The starting design is a 63-residue minibinder that lays two helices against a redoxin from Burkholderiales.

Target: MNTPTTPDAPTPSPSRPPRRLLLGSAVAATLAAGAGWDWWQSQRPAPVPGSPDGVPDFWEKTFVTPTADGTQLALRQFQHQPLLLNFWATWCPPCVAEMPLLNRFFQQQRAKGWQVLGIAIDKPAAVQQFLARQPVDFPVALASVEGQDLARALGNLGGGLPFSVLLAADGQVQQRKIGQVTAQLLQSWSALH

Starting design: SELEELQFLFNNAQDKLQDHQQEFQQRLQQGLSEEEEQKDEQQLQQYQQAYDYYQNKLEELQQ

Predicted starting complex, target first:
């Protein structure tokens, strides 16, 4: 019995116009489509299917990184991949305590397509000094009020740190954790992929 | 060394706590909404907890 129950009801590709009649769809469709297409675009929110929790412009957000160049990082770099967002600060003891664990998770899971992004809610100089002493392999973004606002929009209303959010490859939030993660939690999260 | 790392982390937490205490007092004198005051108090508690944590770790390491 090798036959799965095929879903042999192929959703026909929406393709075949039923009436081959030259669907003169060609006719005025193009002419009328100009105005209707603009209206339709504004109604069809291809805008980010997979925007986490409907956060507006999530994938368009950019942050400065703690590199010497001040290179910028856009969240869209992580689109279409499983992503672990980690909101942290250099003064936060559980944040600091979990950093080696997050780094090990990144090292182990990156070959499977996992991304990790640390969003530091802290002053640039403090983050730079911390990372010079305790480097990580995953990218870090420098944040300000925008980082706090993003964490709140993703469900951290109290502002507690650390705060971790797991996004699926389609951008949907799969898990949230306020507080320090454990190796067991991270392993269970990796299995959801 | 572990002592040097803990001292660095303690100094960082101490600076955050001290700076926030001063800024919070200034904002209180200028007037805060109830929501703003709750956020400042919550942040103050987080900085205090971080300070206390690293102070205790330093004491443990030096015993």
């Amino acid at each position: 019995m090798n036959t799965p129950t095929t879903p042999d009801a192929p959703t026909p590709s929406p393709s075949r116009p039923p009436r081959r009649l030259l669907l003169g769809s060609a006719v005025a469709a193009t002419l009328a489509a100009g105005a209707g297409w603009d209206w339709w675009q504004s109604q069809r929110p291809a805008p980010v299917p997979g925007s986490p929790d409907g956060v507006p412009d999530f994938w368009e957000k950019t942050f400065v990184t703690p590199t010497a160049d001040g290179t910028q990082l856009a969240l869209r770099q992580f689109q279409h991949q499983p992503l672990l967002l980690n909101f942290w600060a250099t003064w936060c003891p559980p944040c600091v305590a979990e950093m080696p664990l997050l780094n090990r998770f990144f090292q182990q899971q990156r070959a499977k397509g996992w991304q990790v992004l640390g969003i530091a809610i802290d002053k640039p100089a403090a983050v730079q000094q911390f990372l010079a002493r305790q480097p990580v392999d995953f990218p870090v973004a420098l944040a300000s009020v925008e980082g706090q606002d993003l964490a709140r929009a993703l469900g951290n209303l109290g502002g507690g740190l650390p705060f971790s959010v797991l996004l699926a490859a389609d951008g949907q939030v799969q898990q949230r954790k306020i507080g320090q993660v454990t190796a067991q939690l991270l392993q269970s999260w990796s299995a959801l992929h | 060394s572990e002592l040097e790392e803990l001292q660095f982390l303690f100094n960082n937490a101490q600076d955050k706590l001290q700076d926030h205490q001063q800024e919070f007092q200034q904002r209180l004198q200028q007037g805060l909404s109830e929501e703003e005051e709750q956020k400042d108090e919550q942040q103050l508690q987080q900085y205090q907890q971080a300070y206390d944590y690293y102070q205790n770790k330093l004491e443990e390491l030096q015993q």

On helix 1, the binder's F8 and L9 sit against target F130, while E5 forms a salt bridge with target R133. Further along, binder N12 hydrogen-bonds to target T90, and K16 pairs with target D122 and leans on target W91. Helix 2 covers the target's W91 and P93 with Q46, Y47, A50, Y53 and Y54.

Nothing here is measured: the structures are computed, and every effect on binding is a prediction drawn from how a model rates the interface. Each mutant is built on the best design so far, the incumbent, and compared with it.

## Mutant 1: positions 39, 46 and 50

K39→E + Q46→F + A50→N is predicted to bind far worse. In the starting design, Q46 and A50 both lie against target W91, while K39 has no stable partner. The mutant cannot be placed on the target with confidence, so there are no new contacts to interpret and no single replacement to blame.

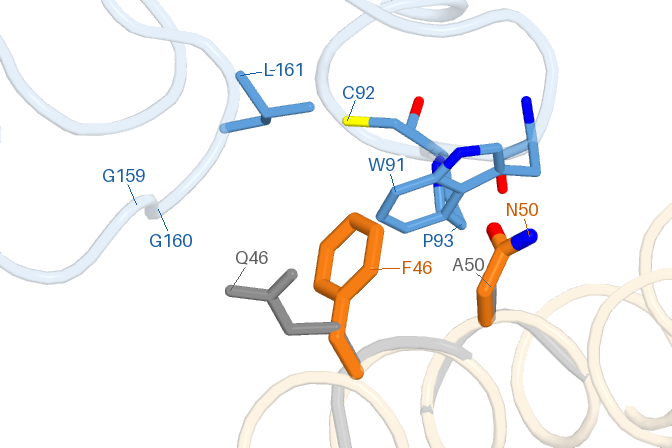
Q46→F and A50→N laid onto the earlier pose near target W91, P93 and G159 to L161, with old side chains gray, new ones orange and target residues blue. Each close-up shows one of several predicted models, with close polar atoms joined by dashes; the text goes by what most predictions agree on, which may be fewer bonds.

## Mutant 2: position 4

E4→D outperforms the starting design in silico and becomes the incumbent. The side chain keeps its negative charge and shortens by one carbon. Both versions only graze target R133, so the contacts do not explain the gain.

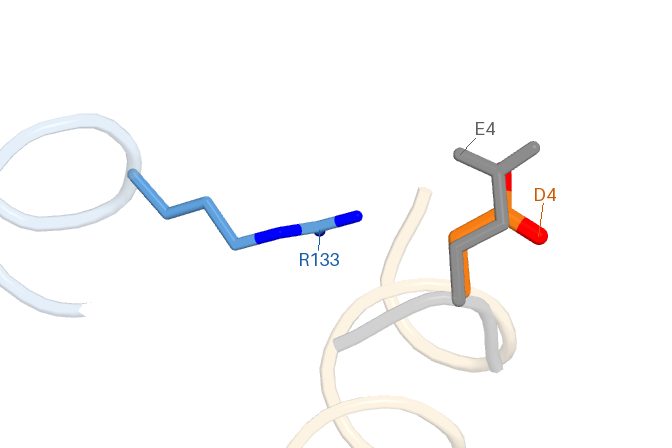
E4→D beside target R133.

## Mutant 3: position 53

With Y53→W, the modelled interaction gets much weaker. Either ring rests on target P93. Elsewhere, binder D19 gains a salt bridge with target K123, and N12 loses its hydrogen bond to the backbone of target T90. The larger indole may disturb how the helices sit, though these changes hardly account for so large a drop.

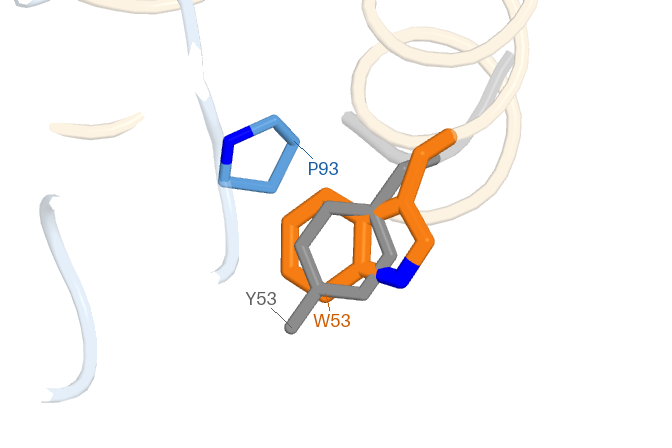
Y53→W beside target P93.

## Mutant 4: positions 5, 50 and 53

E5→F + A50→G + Y53→W is predicted to bind better, and all three replacements carry forward. Position 5 trades its salt bridge with target R133 for aromatic packing against target F130, R133 and Q134. G50 all but lets go of target W91 and P93, while W53 stays on P93. Binder A13 now reaches target W91, although the salt bridge from K16 to target D122 is lost.

The new phenylalanine is a plausible source of the gain, but no mutant isolates it. Note that Y53→W, so costly alone, now belongs to an improved design: either its effect depends on context or its companions outweigh it.

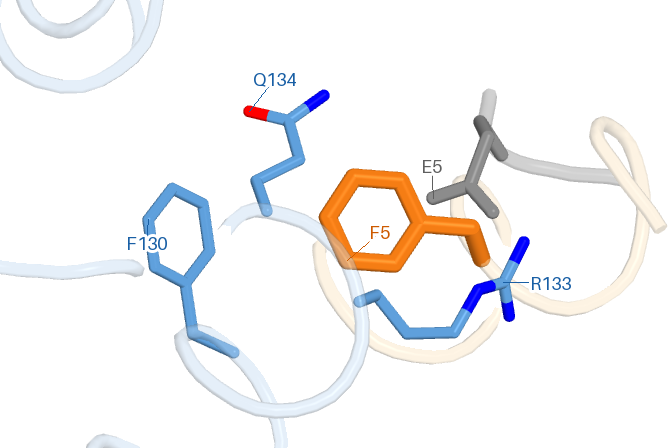
E5→F with target F130, R133 and Q134.

## Mutant 5: position 1

S1→A leaves predicted binding about the same, so the incumbent stays. The serine's backbone hydrogen-bonds to target R133, whereas alanine makes no lasting contact. Chain ends often fray, which may be why this bond seems to count for little.

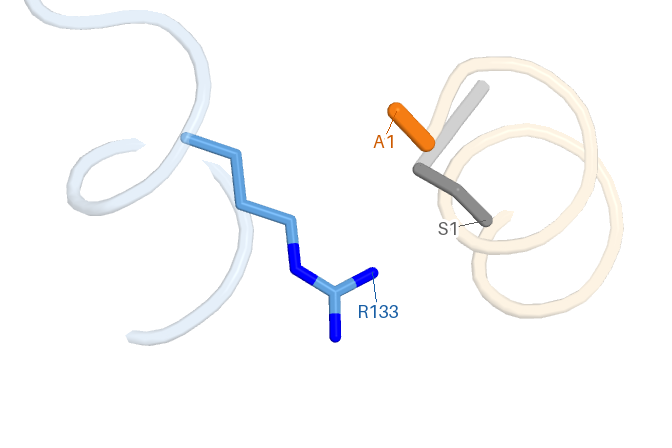
S1→A near target R133.

## Mutant 6: position 50

G50→H performs about as well as the incumbent in silico and is not kept. Where glycine hardly reaches the target, histidine lies against target W91, C92 and P93 and hydrogen-bonds to the W91 backbone. Binder Q46 meanwhile loses its hydrogen bond to the backbone of target L161, which may cancel the benefit. Position 50 evidently has room for a ring.

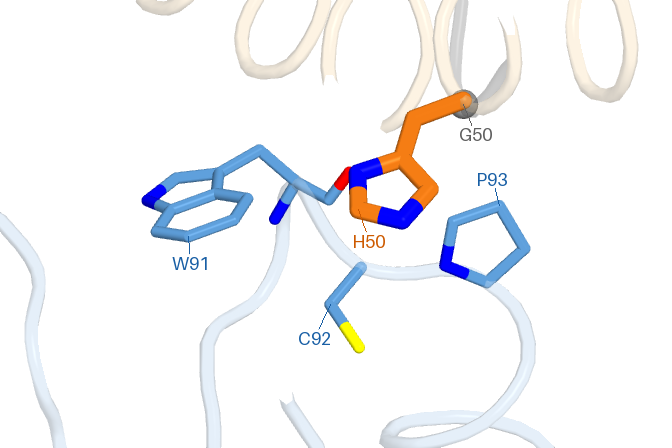
G50→H with target W91, C92 and P93.

## Mutant 7: positions 8, 13 and 19

F8→W + A13→G + D19→E underperforms badly in silico. W8 keeps the phenylalanine's partners, target A126, Q129 and F130, and adds target T90 and R133. However, G13 nearly loses touch with target W91, and E19 does not hold the salt bridge to target K123. The whole binder shifts, and W53 comes off target P93. Extra contacts at one residue can accompany a poorer interface overall, though the blame cannot be divided here.

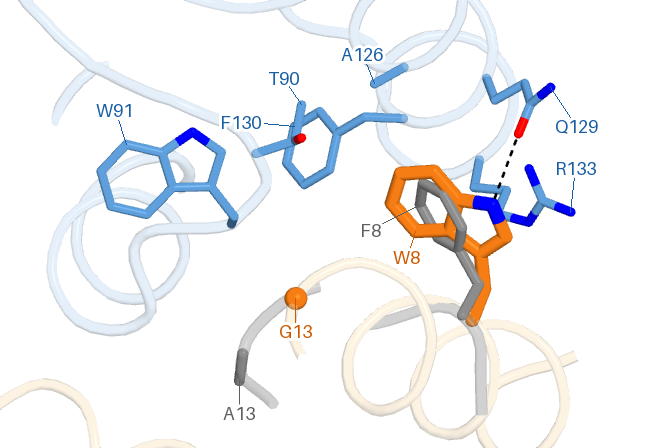
F8→W and A13→G near target W91, A126, Q129 and F130, with the old binder laid onto the new pose.

## Mutant 8: positions 8, 19 and 39

The modelled interaction gets weaker with F8→K + D19→N + K39→Q. K8 touches only target Q129, giving up A126 and F130. Neutral N19 loses the salt bridge to target K123, and Q39 just brushes target L157. Losing aromatic packing and a charge pair is a reasonable explanation, and a new salt bridge from binder E2 to target R133 apparently does not make up for it.

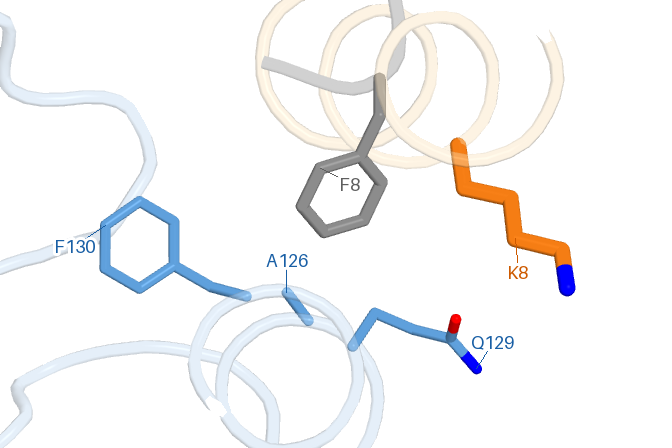
F8→K with target A126, Q129 and F130.

## Mutant 9: position 13

A13→R is predicted to bind far worse. Locally the arginine looks attractive: it keeps alanine's contact with target W91, hydrogen-bonds to that residue's backbone and forms a salt bridge with D8, near the target's N-terminus. But binder F8 loses target A126, Q46 loses its bond to target L161, and W53 leaves target P93. A long side chain here probably pries the rest of the interface out of place.

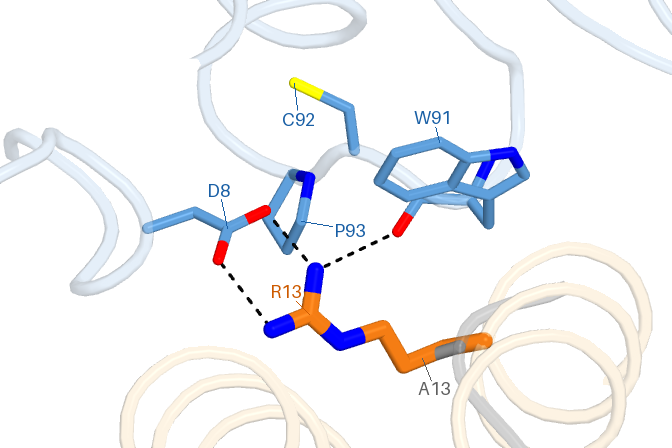
A13→R with target D8, W91, C92 and P93, the old binder laid onto the new pose.

## Mutant 10: position 9

L9→Q underperforms the incumbent in silico. Glutamine stays against target F130, as leucine does, and adds hydrogen bonds to target T90, Q129 and the A126 backbone. Around it, binder F8 slips off target F130 and A13 off target W91. The likely lesson is that this spot prefers a nonpolar side chain, since burying an amide carries a desolvation cost that hydrogen bonds may not repay.

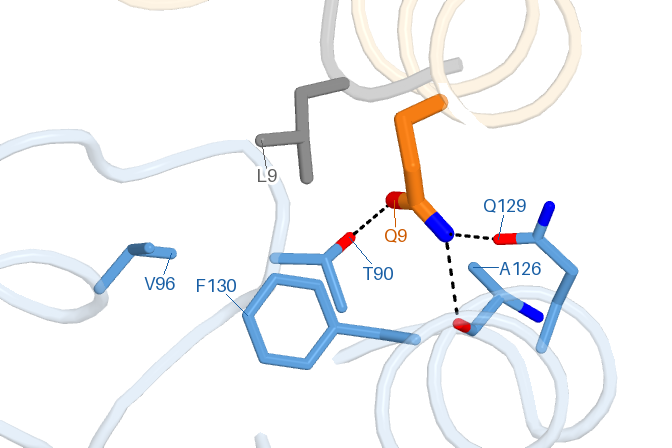
L9→Q among target T90, V96, A126, Q129 and F130.

## Mutant 11: position 13

A13→S makes no real difference to predicted binding, and alanine stays. Serine sits against target W91 just as alanine does. Set beside the arginine result, this suggests that small size matters more here than a strictly nonpolar surface.

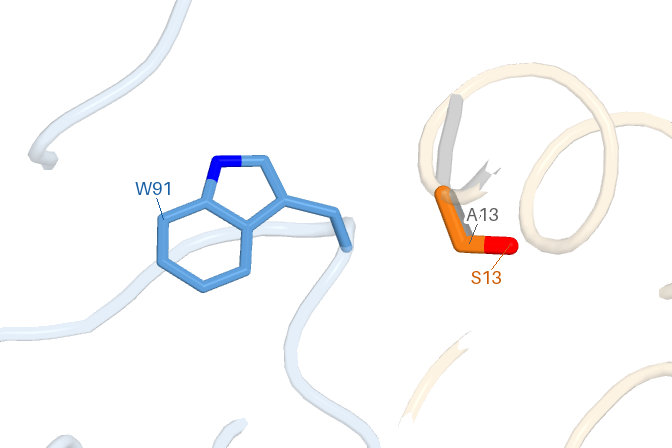
A13→S beside target W91.

## Mutant 12: position 16

With K16→F, the modelled interaction is essentially unchanged, so the incumbent stands. The ring keeps lysine's contact with target W91 and also reaches target D122 and K123. Those added neighbours are charged, so they may offer a hydrophobic ring little reward.

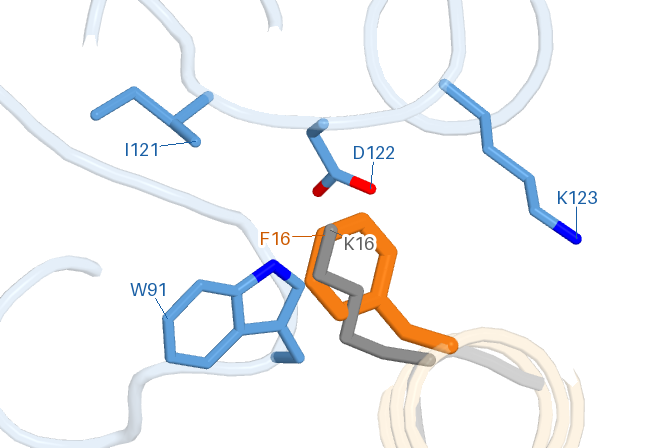
K16→F with target W91, I121, D122 and K123, the old binder laid onto the new pose.

## Mutant 13: position 39

K39→Y strengthens the modelled interaction and becomes the incumbent. Lysine puts a positive charge close to target R152. Tyrosine instead lies against that arginine and the target loop at L157, G158 and G159. Binder Q43 also gains contact with target G159, and Q46 hydrogen-bonds to its backbone.

This replacement comes alone, so it earns the credit. It probably both relieves repulsion and supplies a flat ring suited to an arginine and a glycine-rich loop.

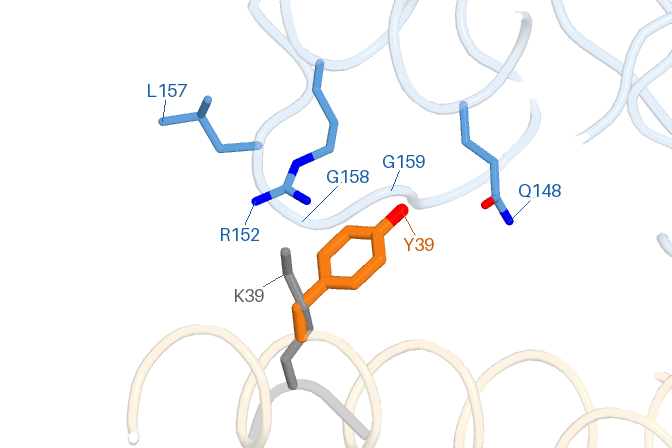
K39→Y with target Q148, R152, L157, G158 and G159.

## Mutant 14: positions 4, 13 and 42

D4→W + A13→L + Q42→E is predicted to bind much worse. W4 makes fuller contact with target R133, L13 still meets target W91, and position 42 skims target G158 as before. Yet the binder moves, and Y54 loses target W91. Extra bulk at position 13 would fit the arginine result, but the other two replacements cannot be ruled out.

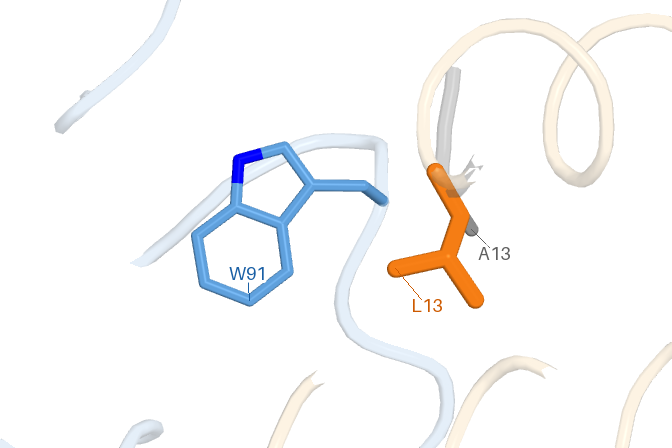
A13→L beside target W91, with the old binder laid onto the new pose.

## Mutant 15: positions 5, 8 and 16

In silico, F5→Y + F8→Y + K16→E underperforms by a wide margin. Both tyrosines lose the contact that phenylalanine makes with target F130, and binder L9 loses it too. E16 gains a salt bridge with target K123 but sits near the like charge of target D122. The added hydroxyls may be unwelcome in the nonpolar patch, and repulsion may add to the cost.

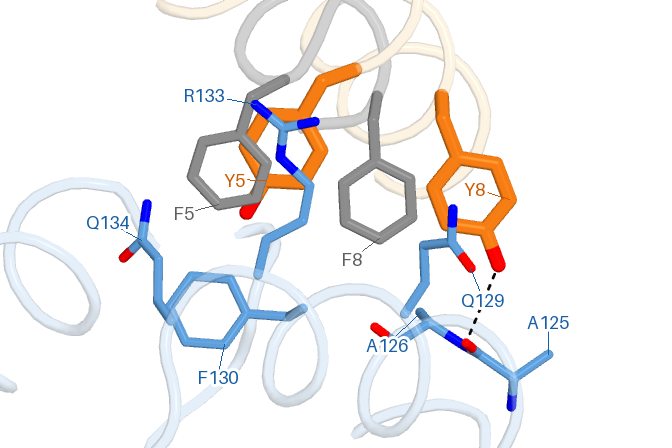
F5→Y and F8→Y with target A126, Q129, F130, R133 and Q134.

## Mutant 16: position 43

Q43→R comes out level with the incumbent in predicted binding and is not kept. Arginine preserves the contact with target G159 and hydrogen-bonds to the backbone of target G158 and G159. Binder Q46 loses its own bond to G159, so this looks like an exchange with no net gain.

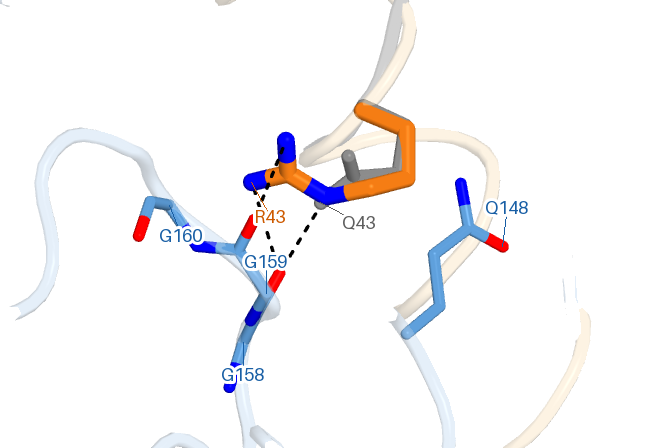
Q43→R near target Q148, G158, G159 and G160.

## What this target wants

The best design is mutant 13, which carries E4→D + E5→F + K39→Y + A50→G + Y53→W. It is predicted to bind far better than the starting design, and its interface is modelled with confidence.

Final design: SELDFLQFLFNNAQDKLQDHQQEFQQRLQQGLSEEEEQYDEQQLQQYQQGYDWYQNKLEELQQ

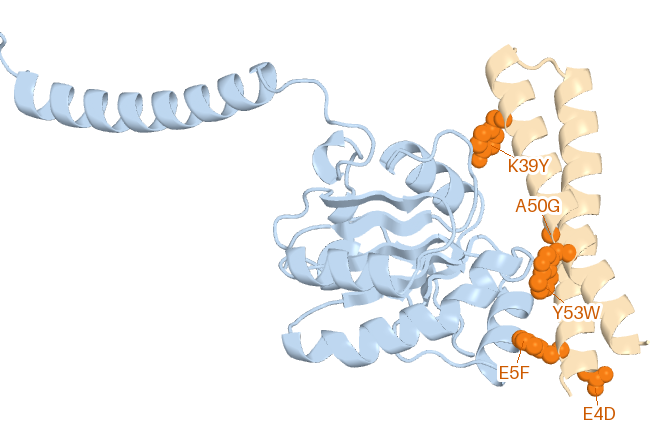
The final complex, with the target pale blue, the binder pale orange and side chains that differ from the start as orange spheres.

The predictions favor a nonpolar cluster against target F130, made of binder F5, F8 and L9. Glutamine at position 9 weakens the modelled interaction, and every mutant that replaces F8 does too, although each carries other replacements.

Around target W91, they favor a small residue at binder position 13, alanine or serine, with K16, Q46, Y47 and Y54 completing the packing. Binder W53 and Y54 cover target P93, but tryptophan at 53 is supported only in combination with other replacements. The favored design also keeps polar links from N12 to target T90 and from D19 to target K123.

Near target R152 and the glycine-rich loop, the predictions prefer tyrosine to lysine at binder position 39, with Q46 bonding to the loop's backbone. Binder positions 1, 16, 43 and 50 each accept a replacement with little computed effect.

They argue against bulk at position 13, polar groups facing target F130, and new hydrogen bonds or salt bridges that come at the expense of existing packing.